Editing a nanobody against a bacterial 4a-hydroxytetrahydrobiopterin dehydratase

Target, 4a-hydroxytetrahydrobiopterin dehydratase: MEVIPIEQLENYLADMKHWFIEGSSITKNYVFPNFKDAISFVNKIADLAEKENHHPDIKIFNYRNVTISLSTHSAGGVTEKDINFAKSVDSLY

Starting nanobody, numbered sequentially rather than by an antibody scheme: QVQLVESGGGLVQAGASLRLSCAASGSFNSLGNPVYGWYRQAPGKQRELVAAIDDLFGRTNYADSVKGRFTISRDRAKNMVYLQMNSLKPEDTAVYYCNFSLLYGGKFEDSWGQGTQVTVSS

Here is the predicted structure of the unmutated complex.
């Protein structure tokens, strides 16, 4: 699994609304009406992560914000596996 | 609702610079991390993303065709979003639109400006 060069990664993200490069990862922020809705979303991401055998970093902050961050740790950056997972996340809604 | 008004477009020669401005106003209640963007649409083409900036962290994303030439920025105190366009080319000719986008409860809540024309002559 190869790390996507930065130029190609930026091209992918041009079509992936609200996904941004952050360090060696890609990240997307969600806001929910309340804490329980944020937790419910995290559980949906957990189900997806187990199905795809690929696990994002997940942060809940300010009680109703959720950040999803993706990288392939063994490769040291963003790979096609991360892009595919991000698209699966986008399809949840 | 958020209202957006663009300004700064015009006719310029290739190699010139322009700065587009977008004034945002309206209700910003509990909006989380909105993303401001500039999009453009040339005749006969689809509207495309030019640049985006998220409000909370100031992270940016640029279309490949403008990287290194255009800079998006945000003045939170003035509620302004800017697009600095340097080294303009004829292919940058388009109507430029300011966008406000909030991802709330998994759904995009978007607002659009009316657009400002940028024409770059060779």
């Amino acid at each position: 699994m190869e790390v996507i060069p930065i130029e190609q990664l930026e091209n992918y993200l041009a079509d992936m609304k609200h996904w941004f490069i952050e360090g060696s990862s890609i990240t997307k922020n969600y806001v929910f009406p309340n804490f329980k809705d944020a937790i419910s979303f995290v559980n949906k991401i957990a189900d997806l992560a187990e199905k795809e055998n690929h696990h994002p970093d997940i942060k809940i902050f300010n009680y109703r914000n959720v950040t999803i961050s993706l990288s392939t740790h063994s490769a040291g950056g963003v790979t096609e596996k991360d892009i595919n997972f991000a698209k699966s996340v986008d399809s949840l809604y | 609702q958020v209202q957006l008004v663009e300004s700064g477009g015009g006719l310029v020669q290739a190699g010139a610079s322009l700065r587009l401005s977008c004034a945002a106003s309206g209700s910003f209640n509990s909006l989380g991390n909105p993303v401001y963007g500039w999009y453009r649409q040339a005749p006969g083409k689809q509207r495309e993303l030019v640049a985006a900036i998220d409000d909370l962290f100031g992270r940016t994303n640029y279309a490949d065709s403008v990287k290194g030439r255009f800079t998006i920025s945000r003045d939170r105190a003035k509620n302004m979003v800017y697009l600095q366009m340097n080294s303009l080319k004829p292919e940058d000719t388009a109507v430029y639109y300011c966008n406000f986008s909030l991802l709330y409860g998994g759904k995009f809540e978007d607002s659009w400006g009316q657009g400002t024309q940028v024409t770059v002559s060779s």

All structures and binding effects here are model predictions, and experiments might show something different.

The first trial was S101->G in CDR3, where the serine lay against the target's H18 and hydrogen-bonded to it. Following the edit, predicted binding was greatly reduced, and the starting design remained the incumbent. Glycine only grazed H18, and the backbone hydrogen bond between binder L103 and target V31 disappeared. New contacts in CDR1 and CDR2 did not compensate, which suggests that the serine hydroxyl was a useful anchor.

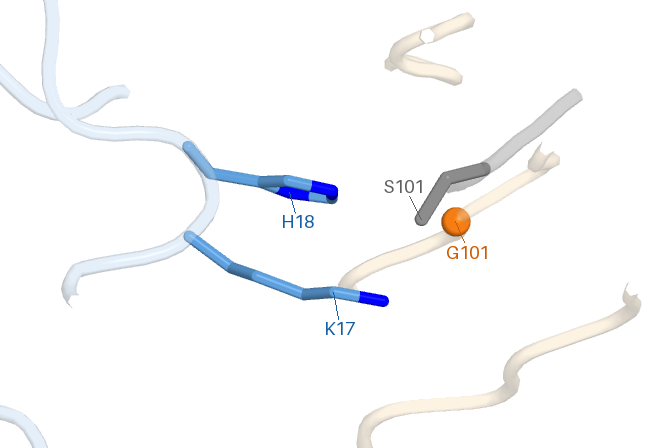
S101->G beside target K17 and H18, with the old side chain in gray, the new one in orange and target residues in blue. Dashes in these pictures mark polar contacts in a single prediction; the text counts only contacts that most of the models share.

F108->S replaced a CDR3 ring that rested on target K17 and H18. Judged against the incumbent, the variant's predicted hold was neither firmer nor looser, and it was not kept. Serine hardly reached H18, and binder L103 again lost its backbone bond. However, binder L31 and N33 gained hydrogen bonds to target R64 and N29, and binder F57 settled against N29, possibly offsetting the missing ring.

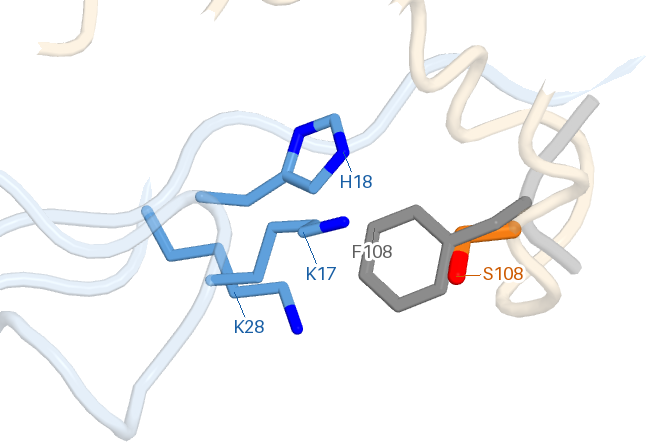
F108->S with target K17, H18 and K28.

S101->Q put a longer polar side chain in place of the serine bonded to target H18. It appeared strongly detrimental to predicted binding. Glutamine touched target K17 and H18 but did not reproduce the hydrogen bond. Since glycine had failed too, the position probably needed a small hydrogen-bonding group at just the right distance.

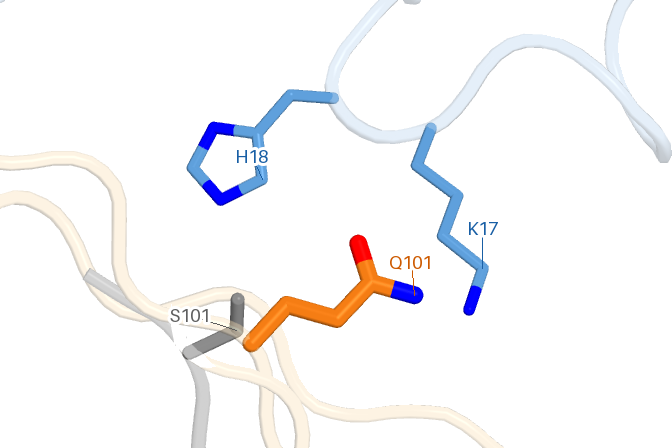
S101->Q with target K17 and H18.

L102->Y changed a CDR3 leucine that only brushed target H18. Relative to the incumbent, it greatly weakened the modelled association. Tyrosine made equally little contact, and the only gain was a hydrogen bond from binder R59 to target T27. The contacts do not explain the drop, though the leucine may have helped shape the loop.

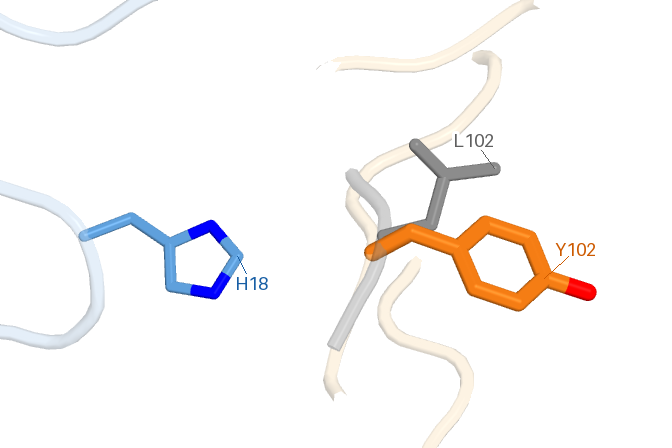
L102->Y with target H18.

A52->L enlarged a CDR2 residue lying against target F20. Following the edit, computed binding was essentially unaltered, so alanine stayed. Leucine met the same ring, while elsewhere binder S101 gained a backbone bond to target H18 and binder L103 lost contacts with target K28 and V31. There seemed to be room for more hydrocarbon here, but no net reward.

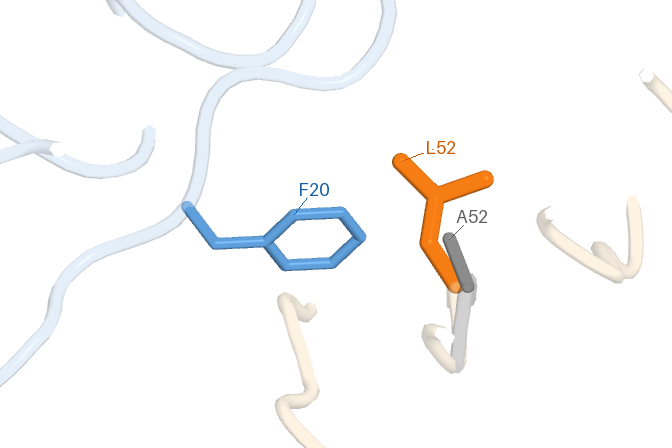
A52->L with target F20.

D110->P removed the CDR3 aspartate that formed a salt bridge with target K17. Against the incumbent, the variant's predicted hold was far looser. It could not be placed reliably on the target, so its contacts are unknown. Proline both removes the charge and constrains the backbone, and either could have been responsible.

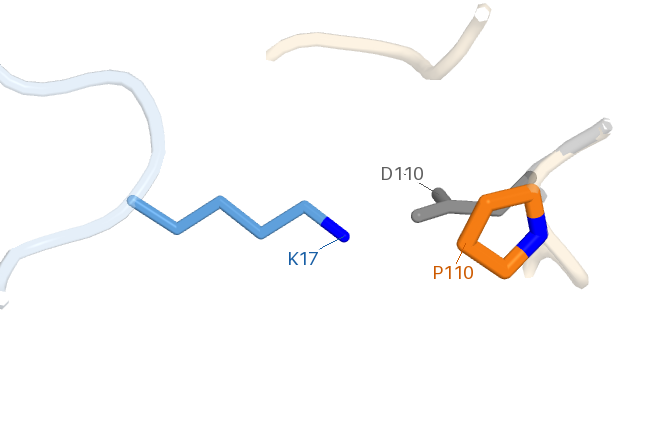
D110->P, with the variant laid onto the earlier design's pose, beside target K17.

D110->G exchanged the same partner of target K17 for the most flexible residue. This appeared highly detrimental to modelled binding, and again no dependable pose emerged. A rigid and a flexible replacement had now both failed. The simplest inference is that the salt bridge mattered, although both could also have disturbed the loop.

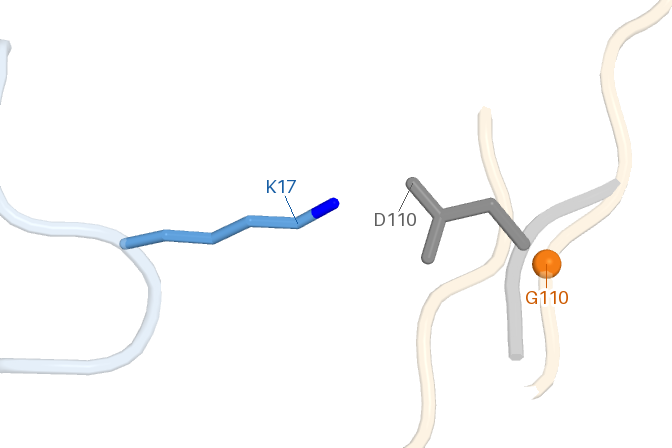
D110->G, with the variant laid onto the earlier design's pose, beside target K17.

Y104->K changed a CDR3 tyrosine that covered target V31 and P33. Relative to the incumbent, it sharply weakened the predicted association. Lysine kept only a glancing contact with V31. Valine and proline side chains offer nothing to a charged group, so the likely cost was the loss of nonpolar contact.

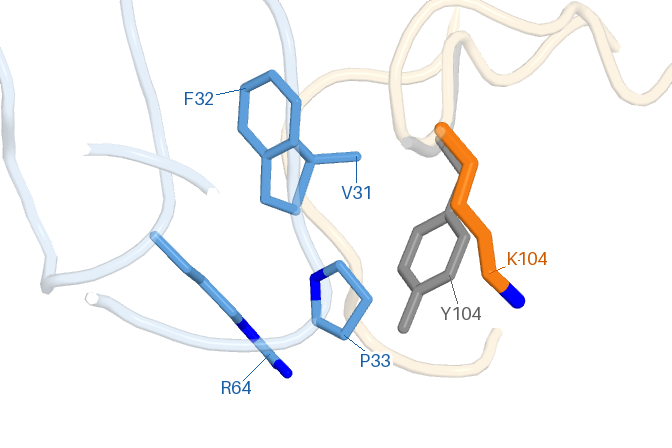
Y104->K with target V31, F32, P33 and R64.

N61->W swapped a CDR2 asparagine next to target F20 for the largest side chain. Following the edit, predicted binding was much reduced, and the model found no convincing arrangement for the complex. An indole might seem a natural partner for phenylalanine, but binder V35, A52, D54 and R59 already surrounded that ring, probably leaving too little space.

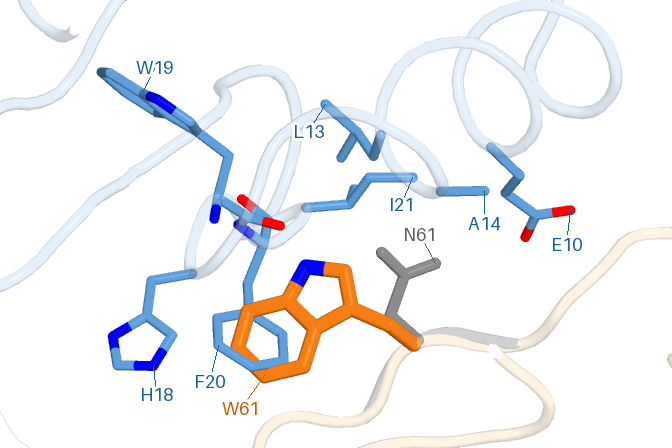
N61->W, with the variant laid onto the earlier design's pose, near target E10, L13, A14 and H18 through I21.

D54->V made another CDR2 neighbor of target F20 hydrophobic. Judged against the incumbent, the computed hold was far looser, and the pose was too uncertain to interpret. The aspartate had no salt bridge to the target to lose, so its value may have lain in its particular shape or in supporting the CDR2 turn.

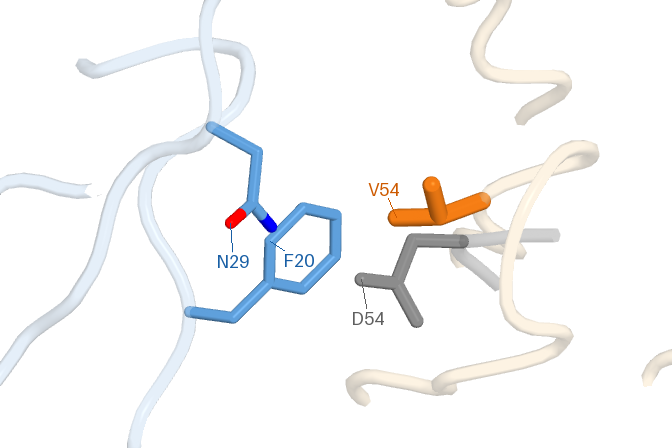
D54->V with target F20 and N29.

F57->I changed a CDR2 ring in light contact with target N29 and F61. It appeared detrimental to predicted binding, plainly but less severely. Isoleucine left both partners and just skimmed target E22, while binder R59 gained a bond to target T27. Perhaps the shorter, branched side chain could not cover the surface that the flat ring had reached.

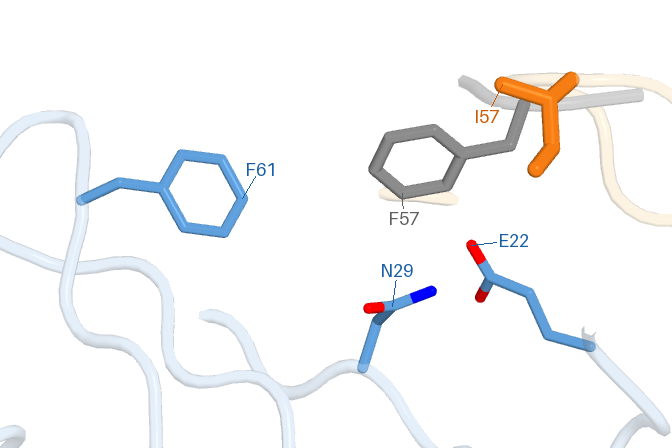
F57->I with target E22, N29 and F61.

Y104->M returned to the tyrosine over target V31 and P33. Relative to the incumbent, it did not appreciably alter the modelled association, and tyrosine was retained. Methionine lay against target V31, F32 and P33, and binder N33 came into contact with target N29. Taken with the lysine result, this suggests that the patch wanted a sizeable nonpolar surface, which need not be aromatic.

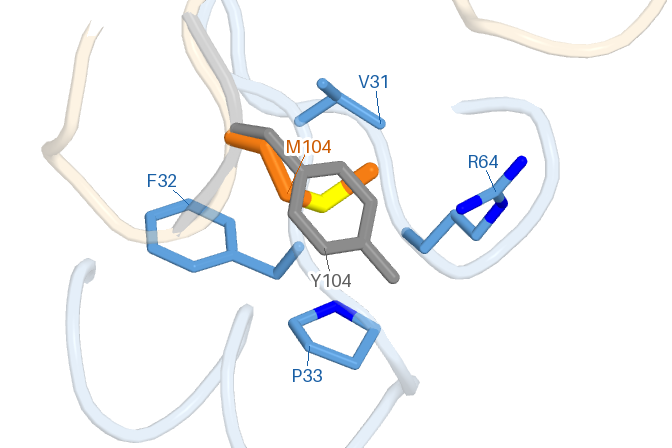
Y104->M with target V31, F32, P33 and R64.

F108->I substituted a branched aliphatic group for the ring on target K17 and H18. Following the edit, predicted binding was enhanced, and this variant became the incumbent. Isoleucine kept both contacts. Binder L31 bonded to target R64 through a backbone hydrogen bond, binder N33 bonded to the backbone of target N29, and binder F57 leaned on N29. Serine had brought the same gains, so isoleucine may have won by allowing that adjustment while still covering K17 and H18. Binder L103 lost its backbone bond to target V31 here too, so that bond seemed dispensable.

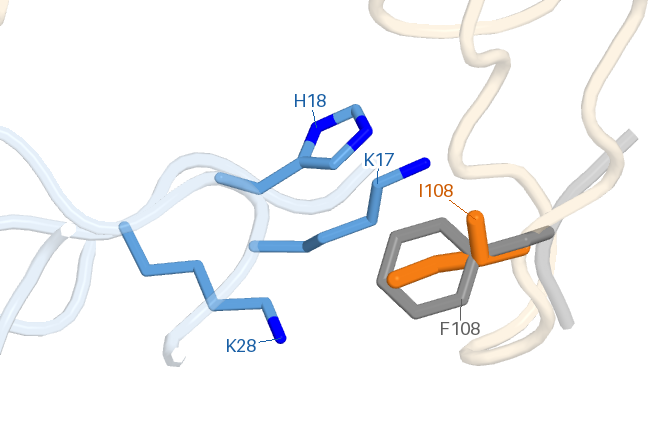
F108->I with target K17, H18 and K28.

D54->E, made on the design now carrying I108, lengthened the aspartate beside target F20 by one carbon. Against the new incumbent, the predicted hold was plainly looser. The nanobody adopted a different pose, with the glutamate near the like-charged target D37. Neither valine nor a longer acid had substituted, pointing to a need for aspartate's geometry rather than its charge alone.

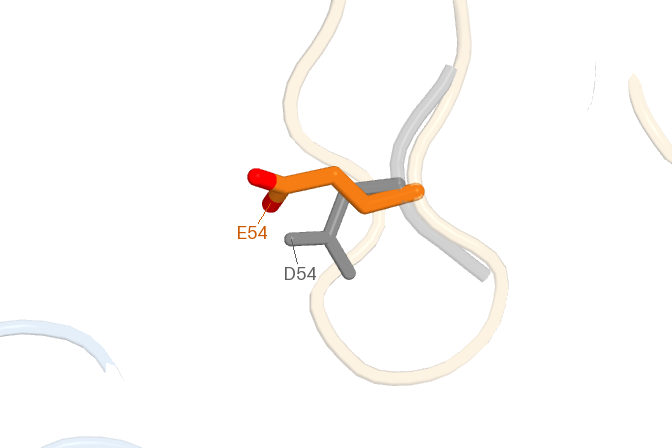
D54->E, with the old binder laid onto the new pose and no target residue close enough to draw.

S30->K added a charge at a CDR1 position that had no consistent contact with the target. It appeared inconsequential for computed binding and was left behind. Lysine found no partner either, presumably remaining in solvent.

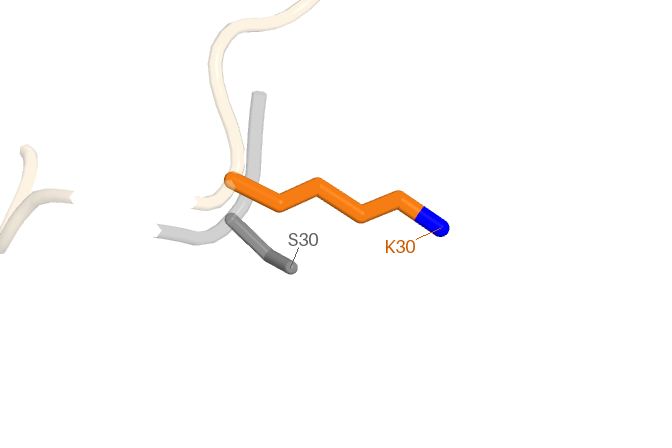
S30->K, with no target residue close enough to draw.

G32->A added a methyl group where CDR1 passed lightly by target V31. Relative to the incumbent, it left the predicted association about the same and was not adopted. Alanine made equally faint contact, and binder L31 lost its backbone bond to target R64, suggesting that this bond contributed little alone.

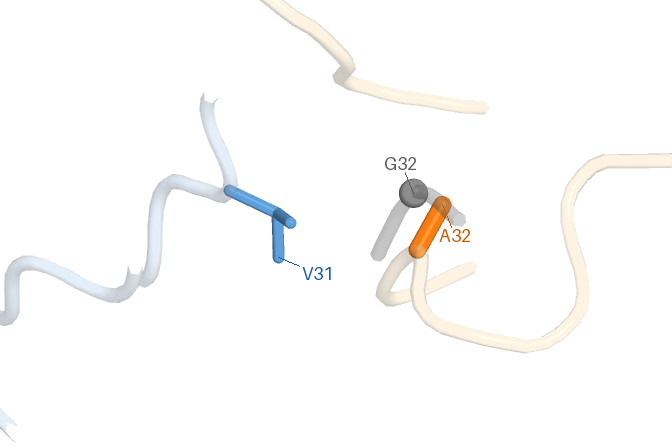
G32->A with target V31.

L31->D changed the CDR1 residue involved in that backbone bond to target R64. Following the edit, modelled binding was effectively unaltered, so leucine stayed. Aspartate lay against R64 and formed a salt bridge with it. An exposed ion pair often barely repays the cost of displacing water, which may be why it brought no benefit.

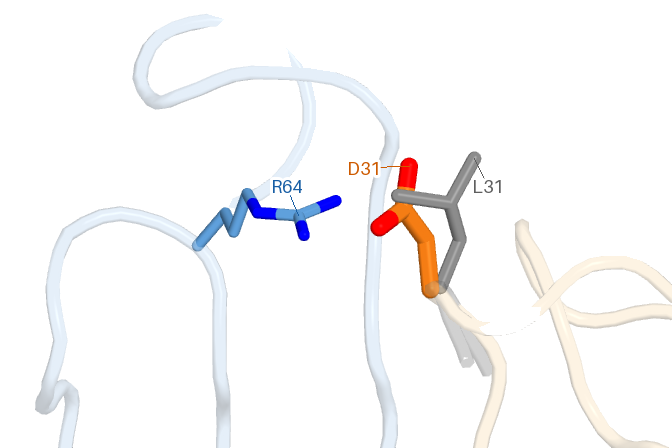
L31->D with target R64.

I108->M tried an unbranched side chain against target K17 and H18. The variant's predicted hold was neither firmer nor looser than the incumbent's, and isoleucine was retained. Methionine kept both partners, binder Y39 gained contact with K17, and binder S101 fitted less closely against H18. Either medium-sized nonpolar residue seemed to suit the spot.

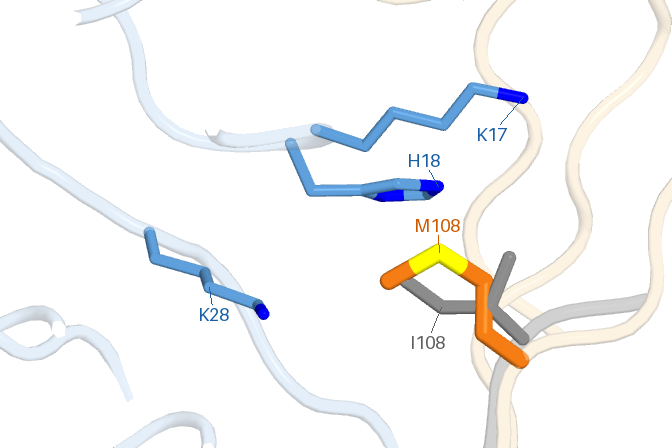
I108->M with target K17, H18 and K28.

P34->H replaced a CDR1 proline that had no lasting contact with the target. It appeared beneficial to predicted binding, and the variant became the incumbent. Histidine made no regular contact either. Its neighbor, binder N33, traded its bond to the backbone of target N29 for hydrogen bonds with target H18 and N29, while binder Y104 drew away from target F32. The effect was probably indirect, with removal of the proline letting the loop position N33 better, although histidine was the only replacement tried.

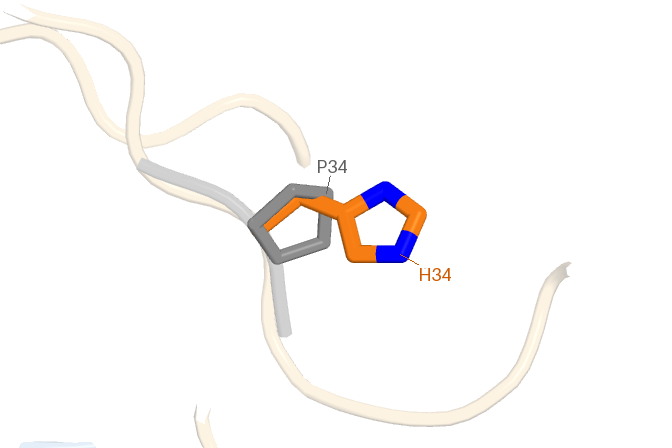
P34->H, with no target residue close enough to draw.

The best design overall carried P34->H + F108->I and was predicted to bind better than the start, with a confidently modelled interface: QVQLVESGGGLVQAGASLRLSCAASGSFNSLGNHVYGWYRQAPGKQRELVAAIDDLFGRTNYADSVKGRFTISRDRAKNMVYLQMNSLKPEDTAVYYCNFSLLYGGKIEDSWGQGTQVTVSS

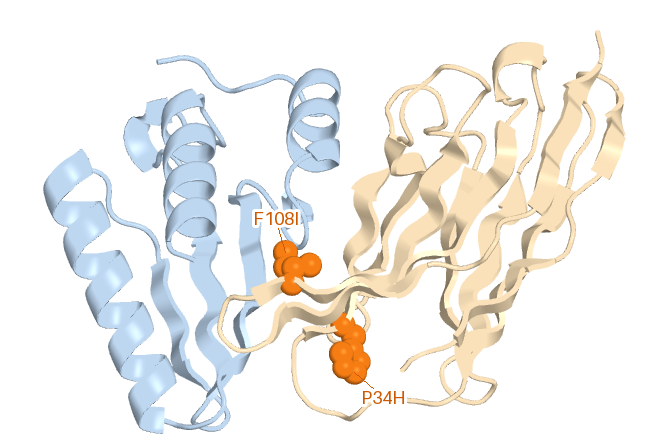
The final complex, with the target in pale blue, the binder in pale orange and the side chains changed by P34->H + F108->I as orange spheres.

For this target, the predictions favor a close, specific fit around its K17, H18 and F20. On the binder, that means an acid at 110 to pair with K17, a small hydroxyl at 101 to bond with H18, and a medium-sized aliphatic residue at 108 lying against both. Target F20 is enclosed by binder V35, A52, D54, R59 and N61. Leucine was tolerated at 52, but aspartate was preferred at 54 and asparagine at 61. The untested salt bridges from binder R59 and K67 to target E22 and E10 were also present in the final model.

Along the target's N29 to P33 stretch, the predictions favor tyrosine or methionine at binder 104, phenylalanine at 57, and a CDR1 that lets binder N33 reach target H18 and N29. They give no reward for added charge at binder 30 or 31. They argue against lysine at 104, tryptophan at 61, removing the acid at 110, and assuming that a residue with little target contact, such as binder L102, is free to change.